# A nanobody against a DUF479 domain-containing protein

The target is a DUF479 domain-containing protein from a Saprospiraceae bacterium.

Target sequence: MNFLAHFLLVQHNESWIVGNYIADFIKGNAIYAYPADVQEGIRVHRAIDTFTDQHPVVLQGVRRLRERHSKYSPVLVDVYYDYVLSLHWDKYTDQELLDFTRSMYAVLESHAALLPESFQRRLELMIADDWLMRYTNLEGLEEAFHRIKRRASKPELFDRAVDSLLAHLPALEEEFQLFFPELMVEVEVTARERPGG

Starting nanobody, numbered sequentially along the chain: QVQLQESGGGLVQAGGSLRLSCAASGSKIENYTNGWYRQAPGKQRELVAAITMTGRTLYANSVKGRFTISRDNAANTVYLQMNSLKPEDTAVYYCNVRTLKQILKGGGYWGQGTQVTVSS

Predicted complex (target, then binder):
Amino acid sequence: MNFLAHFLLVQHNESWIVGNYIADFIKGNAIYAYPADVQEGIRVHRAIDTFTDQHPVVLQGVRRLRERHSKYSPVLVDVYYDYVLSLHWDKYTDQELLDFTRSMYAVLESHAALLPESFQRRLELMIADDWLMRYTNLEGLEEAFHRIKRRASKPELFDRAVDSLLAHLPALEEEFQLFFPELMVEVEVTARERPGG
Amino acid sequence: QVQLQESGGGLVQAGGSLRLSCAASGSKIENYTNGWYRQAPGKQRELVAAITMTGRTLYANSVKGRFTISRDNAANTVYLQMNSLKPEDTAVYYCNVRTLKQILKGGGYWGQGTQVTVSS
């Protein structure tokens, strides 16, 4: 799962949004440089990824891609799931997709002073290039896979990644609709946020 | 509009068992995520167990292995089987149902609650 899905799942807590933004770049003891609630957001981000990576329905989609994409099949599914989420956005929330992305950028900007300068510069790029909207269309996905494959040890395994998405889209959509509600409830169980009533 | 009626609470000795029921009317519970919550005196309400529309079950760590959530779609009823009860399980237990859009908002429809008291 990438930023769009992570932010949707944690949007109720601004510190968790910050934690989810930085989580992939924080290693070892660096987590302790941040406020306790941001640290909790980092741990929630990692729990979301663990739940996703081990889920039988997600693994079914990964297995389907292995013949063509081999060891990068999990990376492809992670990207594909943000795209599928965007296609069915109104099923999961009443918020408009564009408005949601702008509110996430606003939350991150309002907390930017907590971040090292490198993360502040990265946030400026994220907003300017509209990373949250990047994965919501096929052109953006092509660009994303083009960037990812430049850093891959076997870049040919990303060949025709968007063609693979389109060929398997109905199966990916069915898998996502089974998986994502379970993840939404899992995040609530671990969030300790009091249910509204 | 969904209406929920809990039953099956009461007084039980530690180590004992109870089965809570949540009967729904006004809509089919299979169209919702179903949950059981509890609130002890002076504490915040907490999620105990959930069953999704696809039937996946999720539990709070404090009740794993002791409690089982299940759903009977024909009876339009959700159950919570509570085994090996402890005094710490003493609370008012509430049934809740939520659509997909309501899961992240913490909303949905609530029952009135049923008291569970576990004596030592």

All structures and binding changes here are computed, not measured in the lab.

## CDR1, CDR3 and position 58 of CDR2

When T33E + K101L is introduced into the starting nanobody, our first template, the predicted complex is far weaker. Binder T33 only grazes target V185, but K101 in CDR3 hydrogen-bonds to the backbone of target D90, lies along K91, Y92 and T93, and forms a salt bridge with D94. Leucine cannot make those polar bonds, and glutamate brings negative charge toward an acidic helix. Either could matter, but the variant has no reliable pose to inspect.

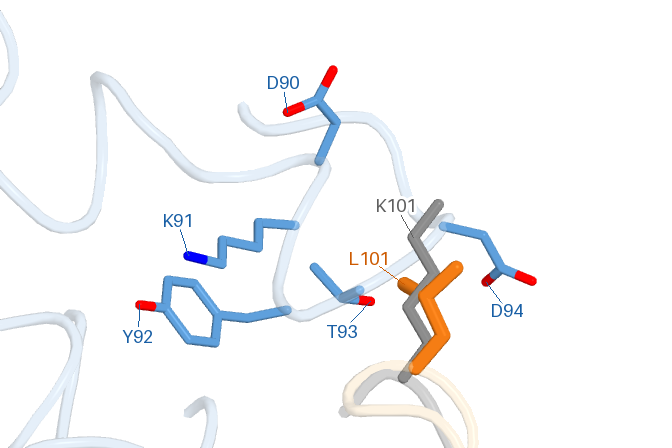
K101L beside target residues D90 to D94, with the old side chain gray, the new one orange and the target blue. Dashes in these pictures mark polar contacts in a single prediction; the discussion ignores those that don't recur across predictions.

The G106V form is predicted to perform worse than the template. This CDR3 glycine has no consistent target contact. Valine merely brushes target R192, while binder T54 loses target L178. A branched residue may restrict the loop's shape.

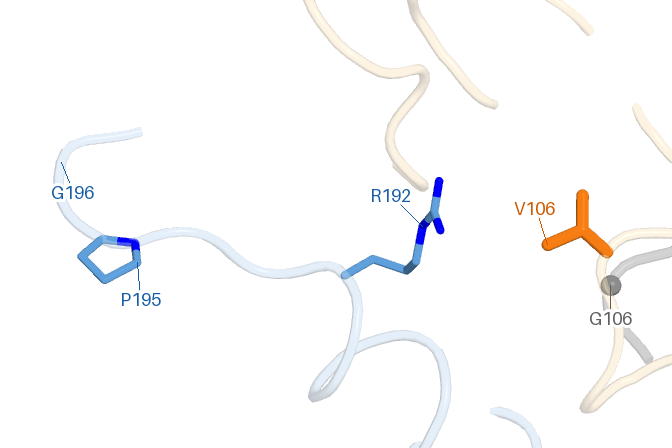
G106V with target R192, P195 and G196.

According to the prediction, L58R + G107L leaves the binder about as good at holding the target. L58 in CDR2 rests against target V185 and E186, whereas arginine pairs with E186 and reaches V189. CDR3 position 107 makes no lasting contact as either residue. The new salt bridge brings no evident net gain, so the template stays.

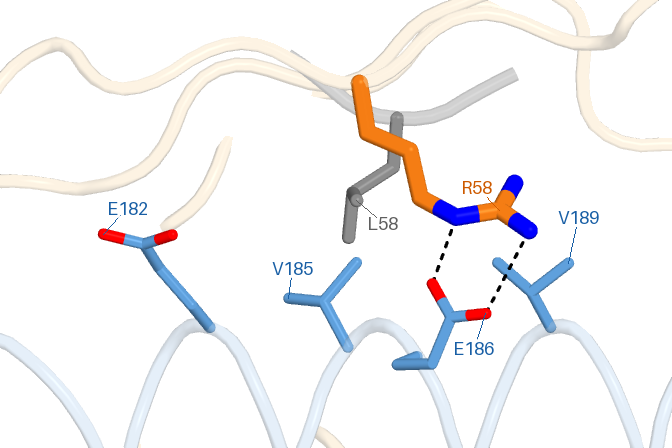
L58R with target E182, V185, E186 and V189.

With I103T + G107R, the modelled complex is weaker. I103 in CDR3 covers target M184 and V185, a greasy patch that the smaller, polar threonine should suit less well. But the previously uninvolved position 107 also gains a charge, and without a dependable pose we cannot separate the two effects.

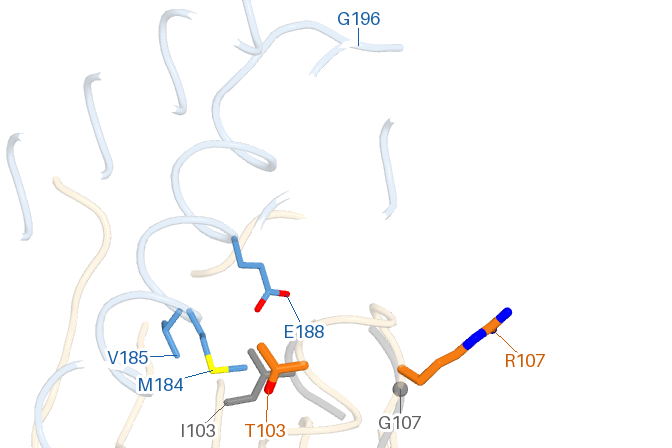
I103T + G107R with target M184, V185, E188 and G196.

The L58S form is expected to outperform the template. Serine trades leucine's contacts with target V185 and E186 for a hydrogen bond to E186, and framework L47 of the binder gains contact with target E188. A small hydroxyl group may suit the carboxylate while letting the surfaces settle together. This variant becomes the template.

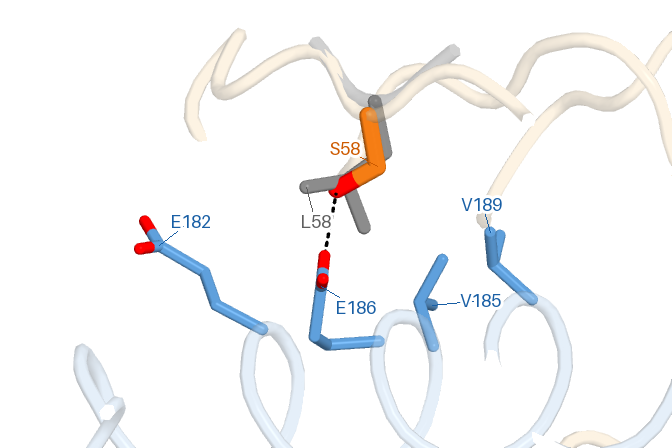
L58S with target E182, V185, E186 and V189.

## The target's K91–Y92 patch and acidic helix

By the prediction, L100E + K105Y makes the binder far worse at holding the target. In CDR3, L100 nestles against target K91, Y92 and P181. Glutamate keeps the last two and forms a salt bridge with K91. Tyrosine at 105 exchanges lysine's salt bridge to target D94 for hydrogen bonds to Q11 and Q95. Burying a carboxylate beside nonpolar rings may cost more than these bonds repay, though the lost lysine could also matter.

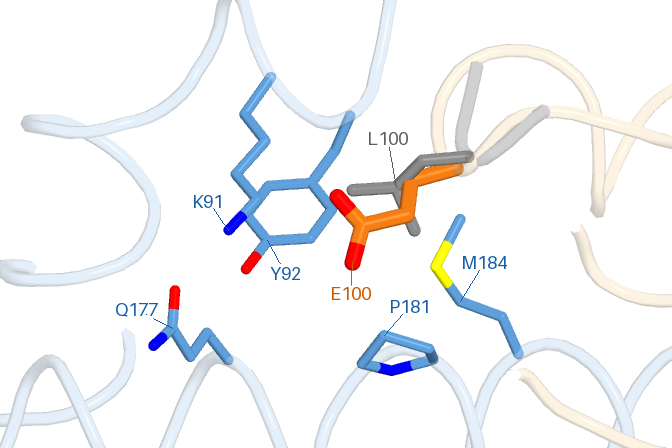
L100E with target K91, Y92, P181 and M184.

When R56Y + R98K is introduced, the computed complex is far tighter. R56 in CDR2 forms a salt bridge with target E182. Tyrosine keeps contact there, extends to F51 and E186, and hydrogen-bonds to E186. At CDR3 position 98, lysine preserves arginine's salt bridge to target E188.

Elsewhere, binder L100 gains target M184 and I103 gains E188, while T52 and T54 let go of E182 and N61 loses a hydrogen bond to E193. The ring's broader footprint is a plausible explanation, but neither replacement is tested alone. Both join the template.

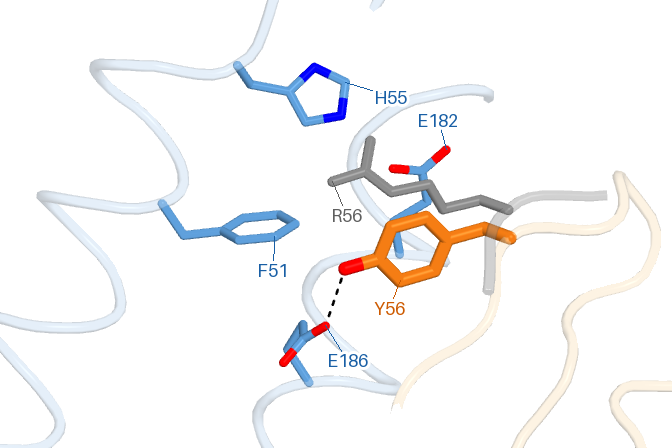
R56Y with target F51, E182 and E186.

The Y56E + L100R form is predicted to fall far below the template, and it yields no trustworthy pose. Glutamate would face target E182 and E186 in place of the tyrosine ring. Arginine would put a charge where leucine meets target K91, Y92, P181 and M184. Like charges could repel at either site.

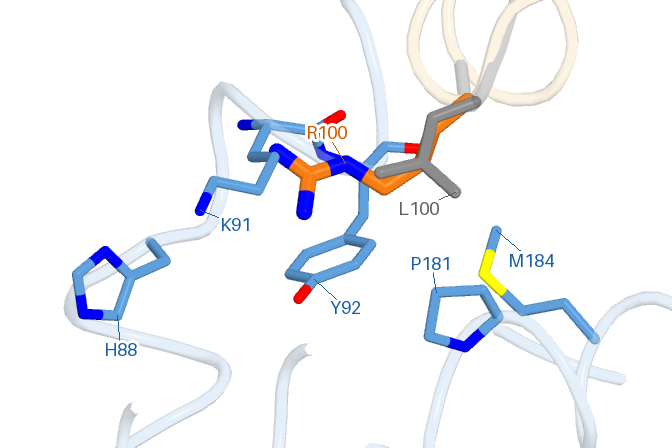
L100R, with the variant laid onto the earlier design's pose, beside target K91, Y92, P181 and M184.

## Positions along CDR3 and CDR2

According to the prediction, G107S makes the binder no better or worse at holding the target. Neither residue engages it consistently. Binder K98 sits closer against target E188 and K105 gains a backbone hydrogen bond with R192, while L100 loses M184. These shifts apparently balance, and glycine stays.

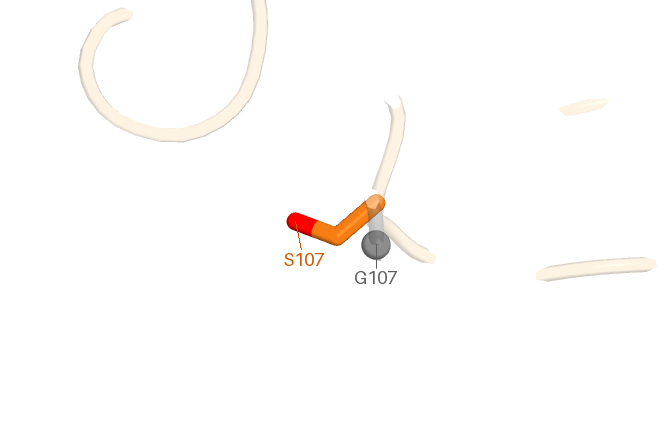
G107S, with no target residue close enough to be drawn.

With Y59L + K101R, the modelled complex is essentially no different. CDR2 position 59 only skims target V189 either way. Arginine at 101 shifts contact from target K91 to D94 but keeps the D90 backbone bond and the D94 salt bridge, so it seems to do lysine's job. Neither replacement is kept.

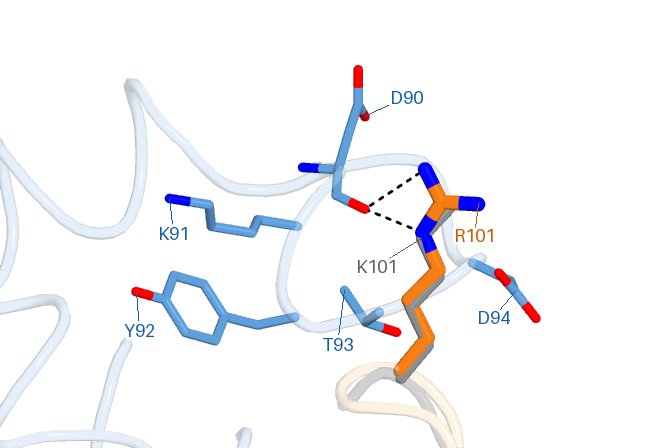
K101R with target residues D90 to D94.

The S58K form is expected to perform worse than the template. Lysine replaces serine's hydrogen bond to target E186 with a salt bridge and lies across V185 and V189, while binder L104 loses target L8. As with arginine earlier, charge pairing here is no guarantee of improvement. The long side chain may disturb how the binder seats.

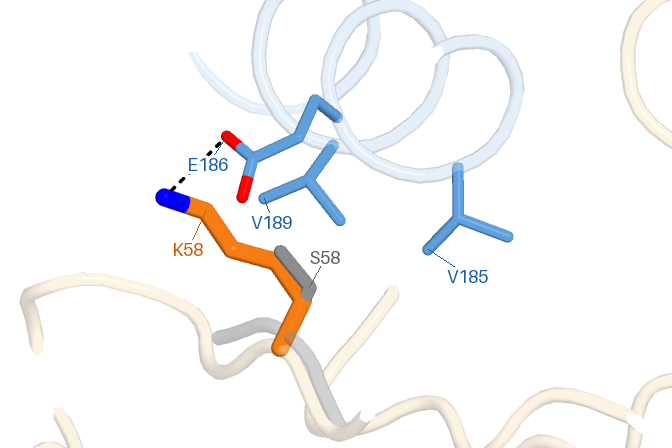
S58K with target V185, E186 and V189.

By the prediction, S58F + K105S leaves the binder far worse at holding the target. Phenylalanine touches target V185 and E186 but cannot supply serine's hydrogen bond. Binder L47, T52 and Y56 also lose contacts along that helix, which suggests crowding. In this template K105 only brushes target Q95 and R192, and serine makes no steady contact, but that replacement may still contribute.

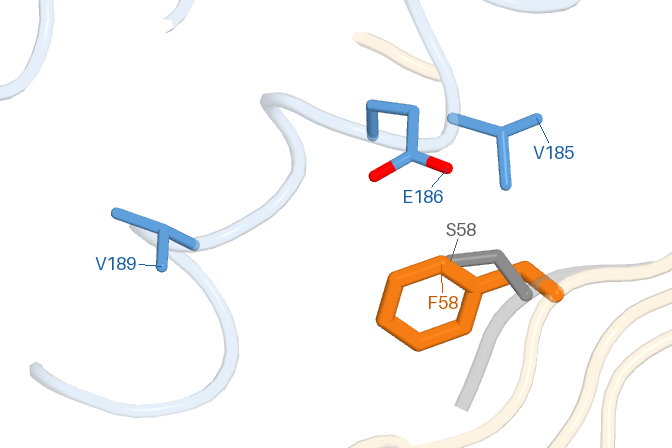
S58F with target V185, E186 and V189.

When K101R is introduced alone, the predicted complex is about as tight as before. Arginine retains the target's D90 backbone bond and contacts with Y92 and T93, this time without K91 or the D94 salt bridge. That salt bridge may therefore be dispensable. Lysine remains in the template.

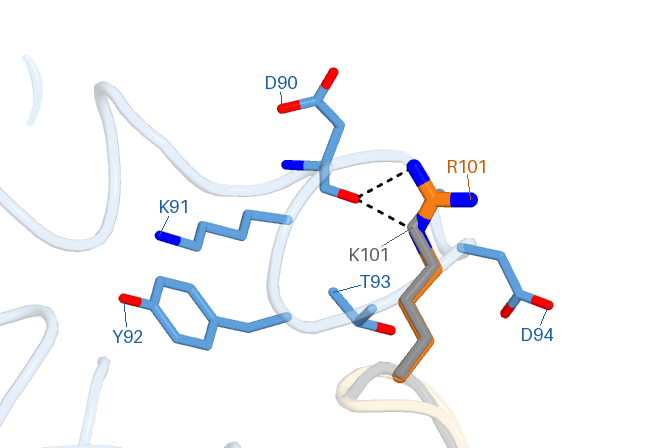
K101R with target residues D90 to D94.

## The surface around target P181 to E188

The T33V + T52I form is predicted to do better than the template. Both replacements exchange a hydroxyl for hydrocarbon. Valine in CDR1 still only grazes target V185, but isoleucine in CDR2 extends threonine's V185 contact to P181 and E182. In CDR3, L100 loses target K91, I103 loses V185 and L104 loses L9. Better nonpolar coverage at 52 may outweigh those losses, although the gain belongs to the pair. Both are carried forward.

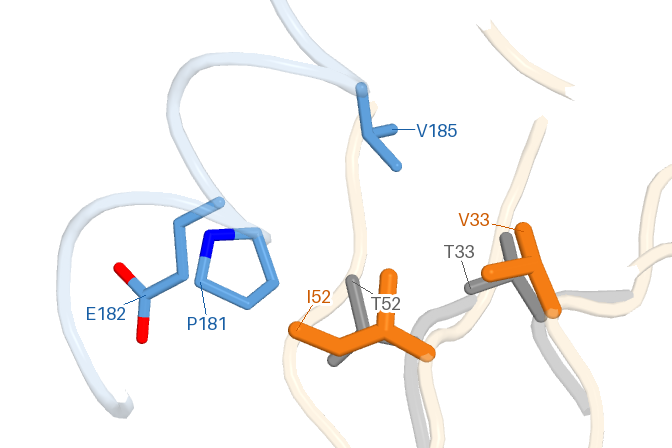
T33V + T52I with target P181, E182 and V185.

According to the prediction, Y56R + L104K makes the binder far worse at holding the target. Arginine restores the salt bridge to target E182 but gives up tyrosine's hold on E186. L104 in CDR3 lies against target L8 and M184, whereas lysine turns to L9 and its backbone and pairs with E188. Framework Y37 loses its hydrogen bond to that same glutamate, and binder L47 and N61 lose target R192 and E193. The new salt bridges seem a poor trade for what they displace.

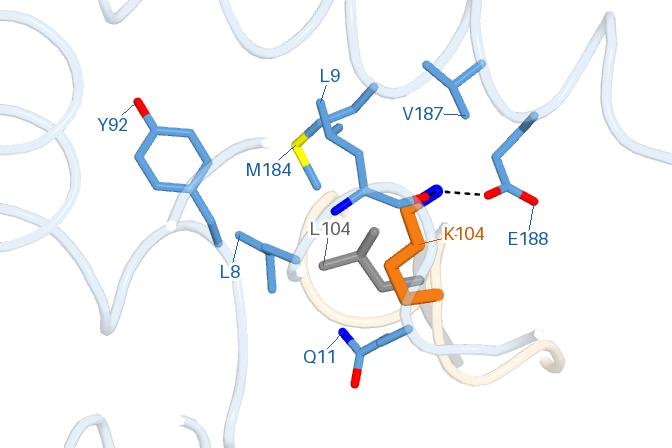
L104K with target L8, L9, M184 and E188.

With T54L + S58K, the computed complex is far weaker. Leucine gives CDR2 position 54 a contact with target L178 that threonine now lacks, and lysine again pairs with target E186 while covering V185 and V189. Binder L100, I103 and L104 recover their recently lost contacts, though L47 loses target R192. The contacts do not explain so large a drop. S58K is unfavorable alone, and the share due to T54L is unknown.

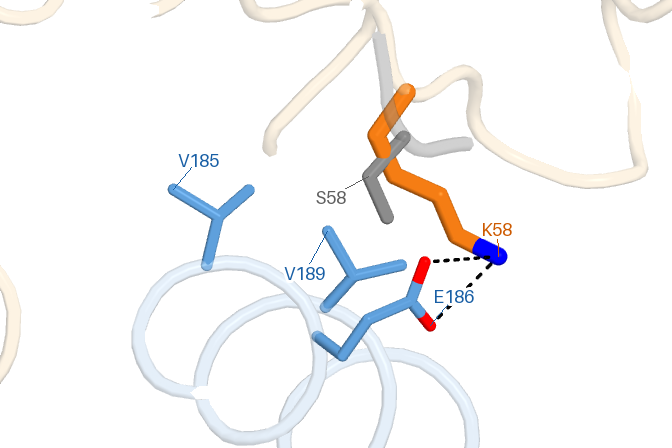
S58K with target V185, E186 and V189.

The Y56H + K101Y form is expected to perform far worse than the template. Histidine touches and hydrogen-bonds to target E182 but no longer reaches E186. Tyrosine at 101 keeps the D90 backbone bond and lies along target D90 to T93, yet loses D94, and binder L47 loses target R192. The shorter reach at 56, the lost charge at 101, or both may be responsible.

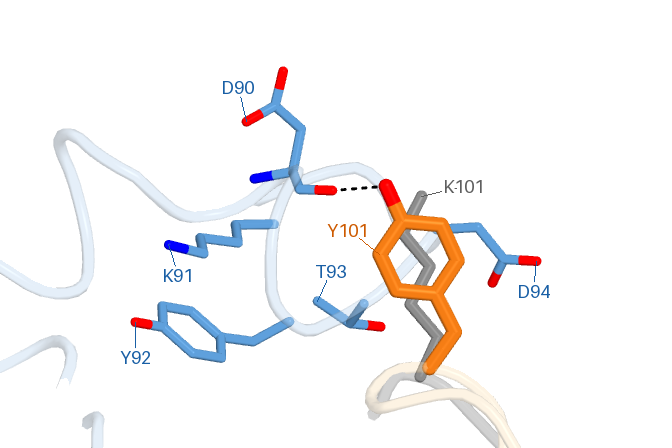
K101Y with target residues D90 to D94.

## What the target asks of a binder

The best design carries T33V + T52I + R56Y + L58S + R98K. It has a confidently modelled interface and is predicted to bind far better than the starting nanobody.

Final sequence: QVQLQESGGGLVQAGGSLRLSCAASGSKIENYVNGWYRQAPGKQRELVAAIIMTGYTSYANSVKGRFTISRDNAANTVYLQMNSLKPEDTAVYYCNVKTLKQILKGGGYWGQGTQVTVSS

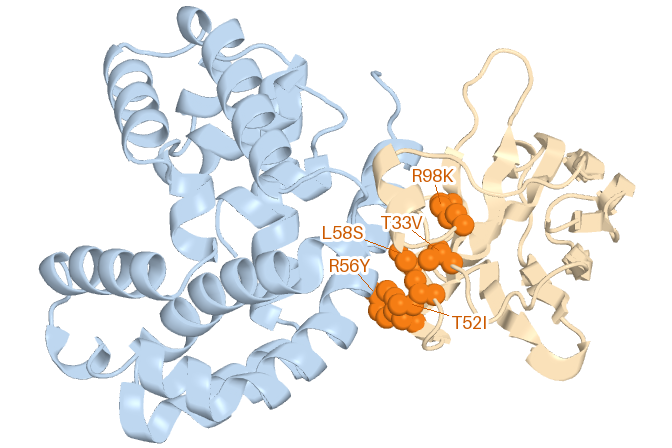
The final complex, with the target pale blue, the binder pale orange and side chains that differ from the start as orange spheres.

The predictions favor a mix of nonpolar contact and neutral hydrogen bonding along the target helix from P181 to E193. In CDR2, that means isoleucine at 52 over target P181 and V185, tyrosine at 56 spanning E182 and E186, and a small serine at 58 bonding to E186. Framework Y37 and CDR3 K98 hold target E188, while binder L47 and residues 60 to 62 meet the helix farther along. These framework contacts are never tested directly.

In CDR3, the favored designs keep L100, I103 and L104 nonpolar against target Y92, P181, M184 and L8, although the evidence comes from paired replacements. They keep lysine or arginine at 101 by the target's D90–D94 stretch, K105 near D94, and glycine at 106. Position 107 tolerates serine.

The predictions argue against bulk at 58, against giving up the tyrosine at 56, and against charges in place of the CDR3 leucines. Acidic as this surface is, an extra salt bridge is not enough reason to expect tighter binding.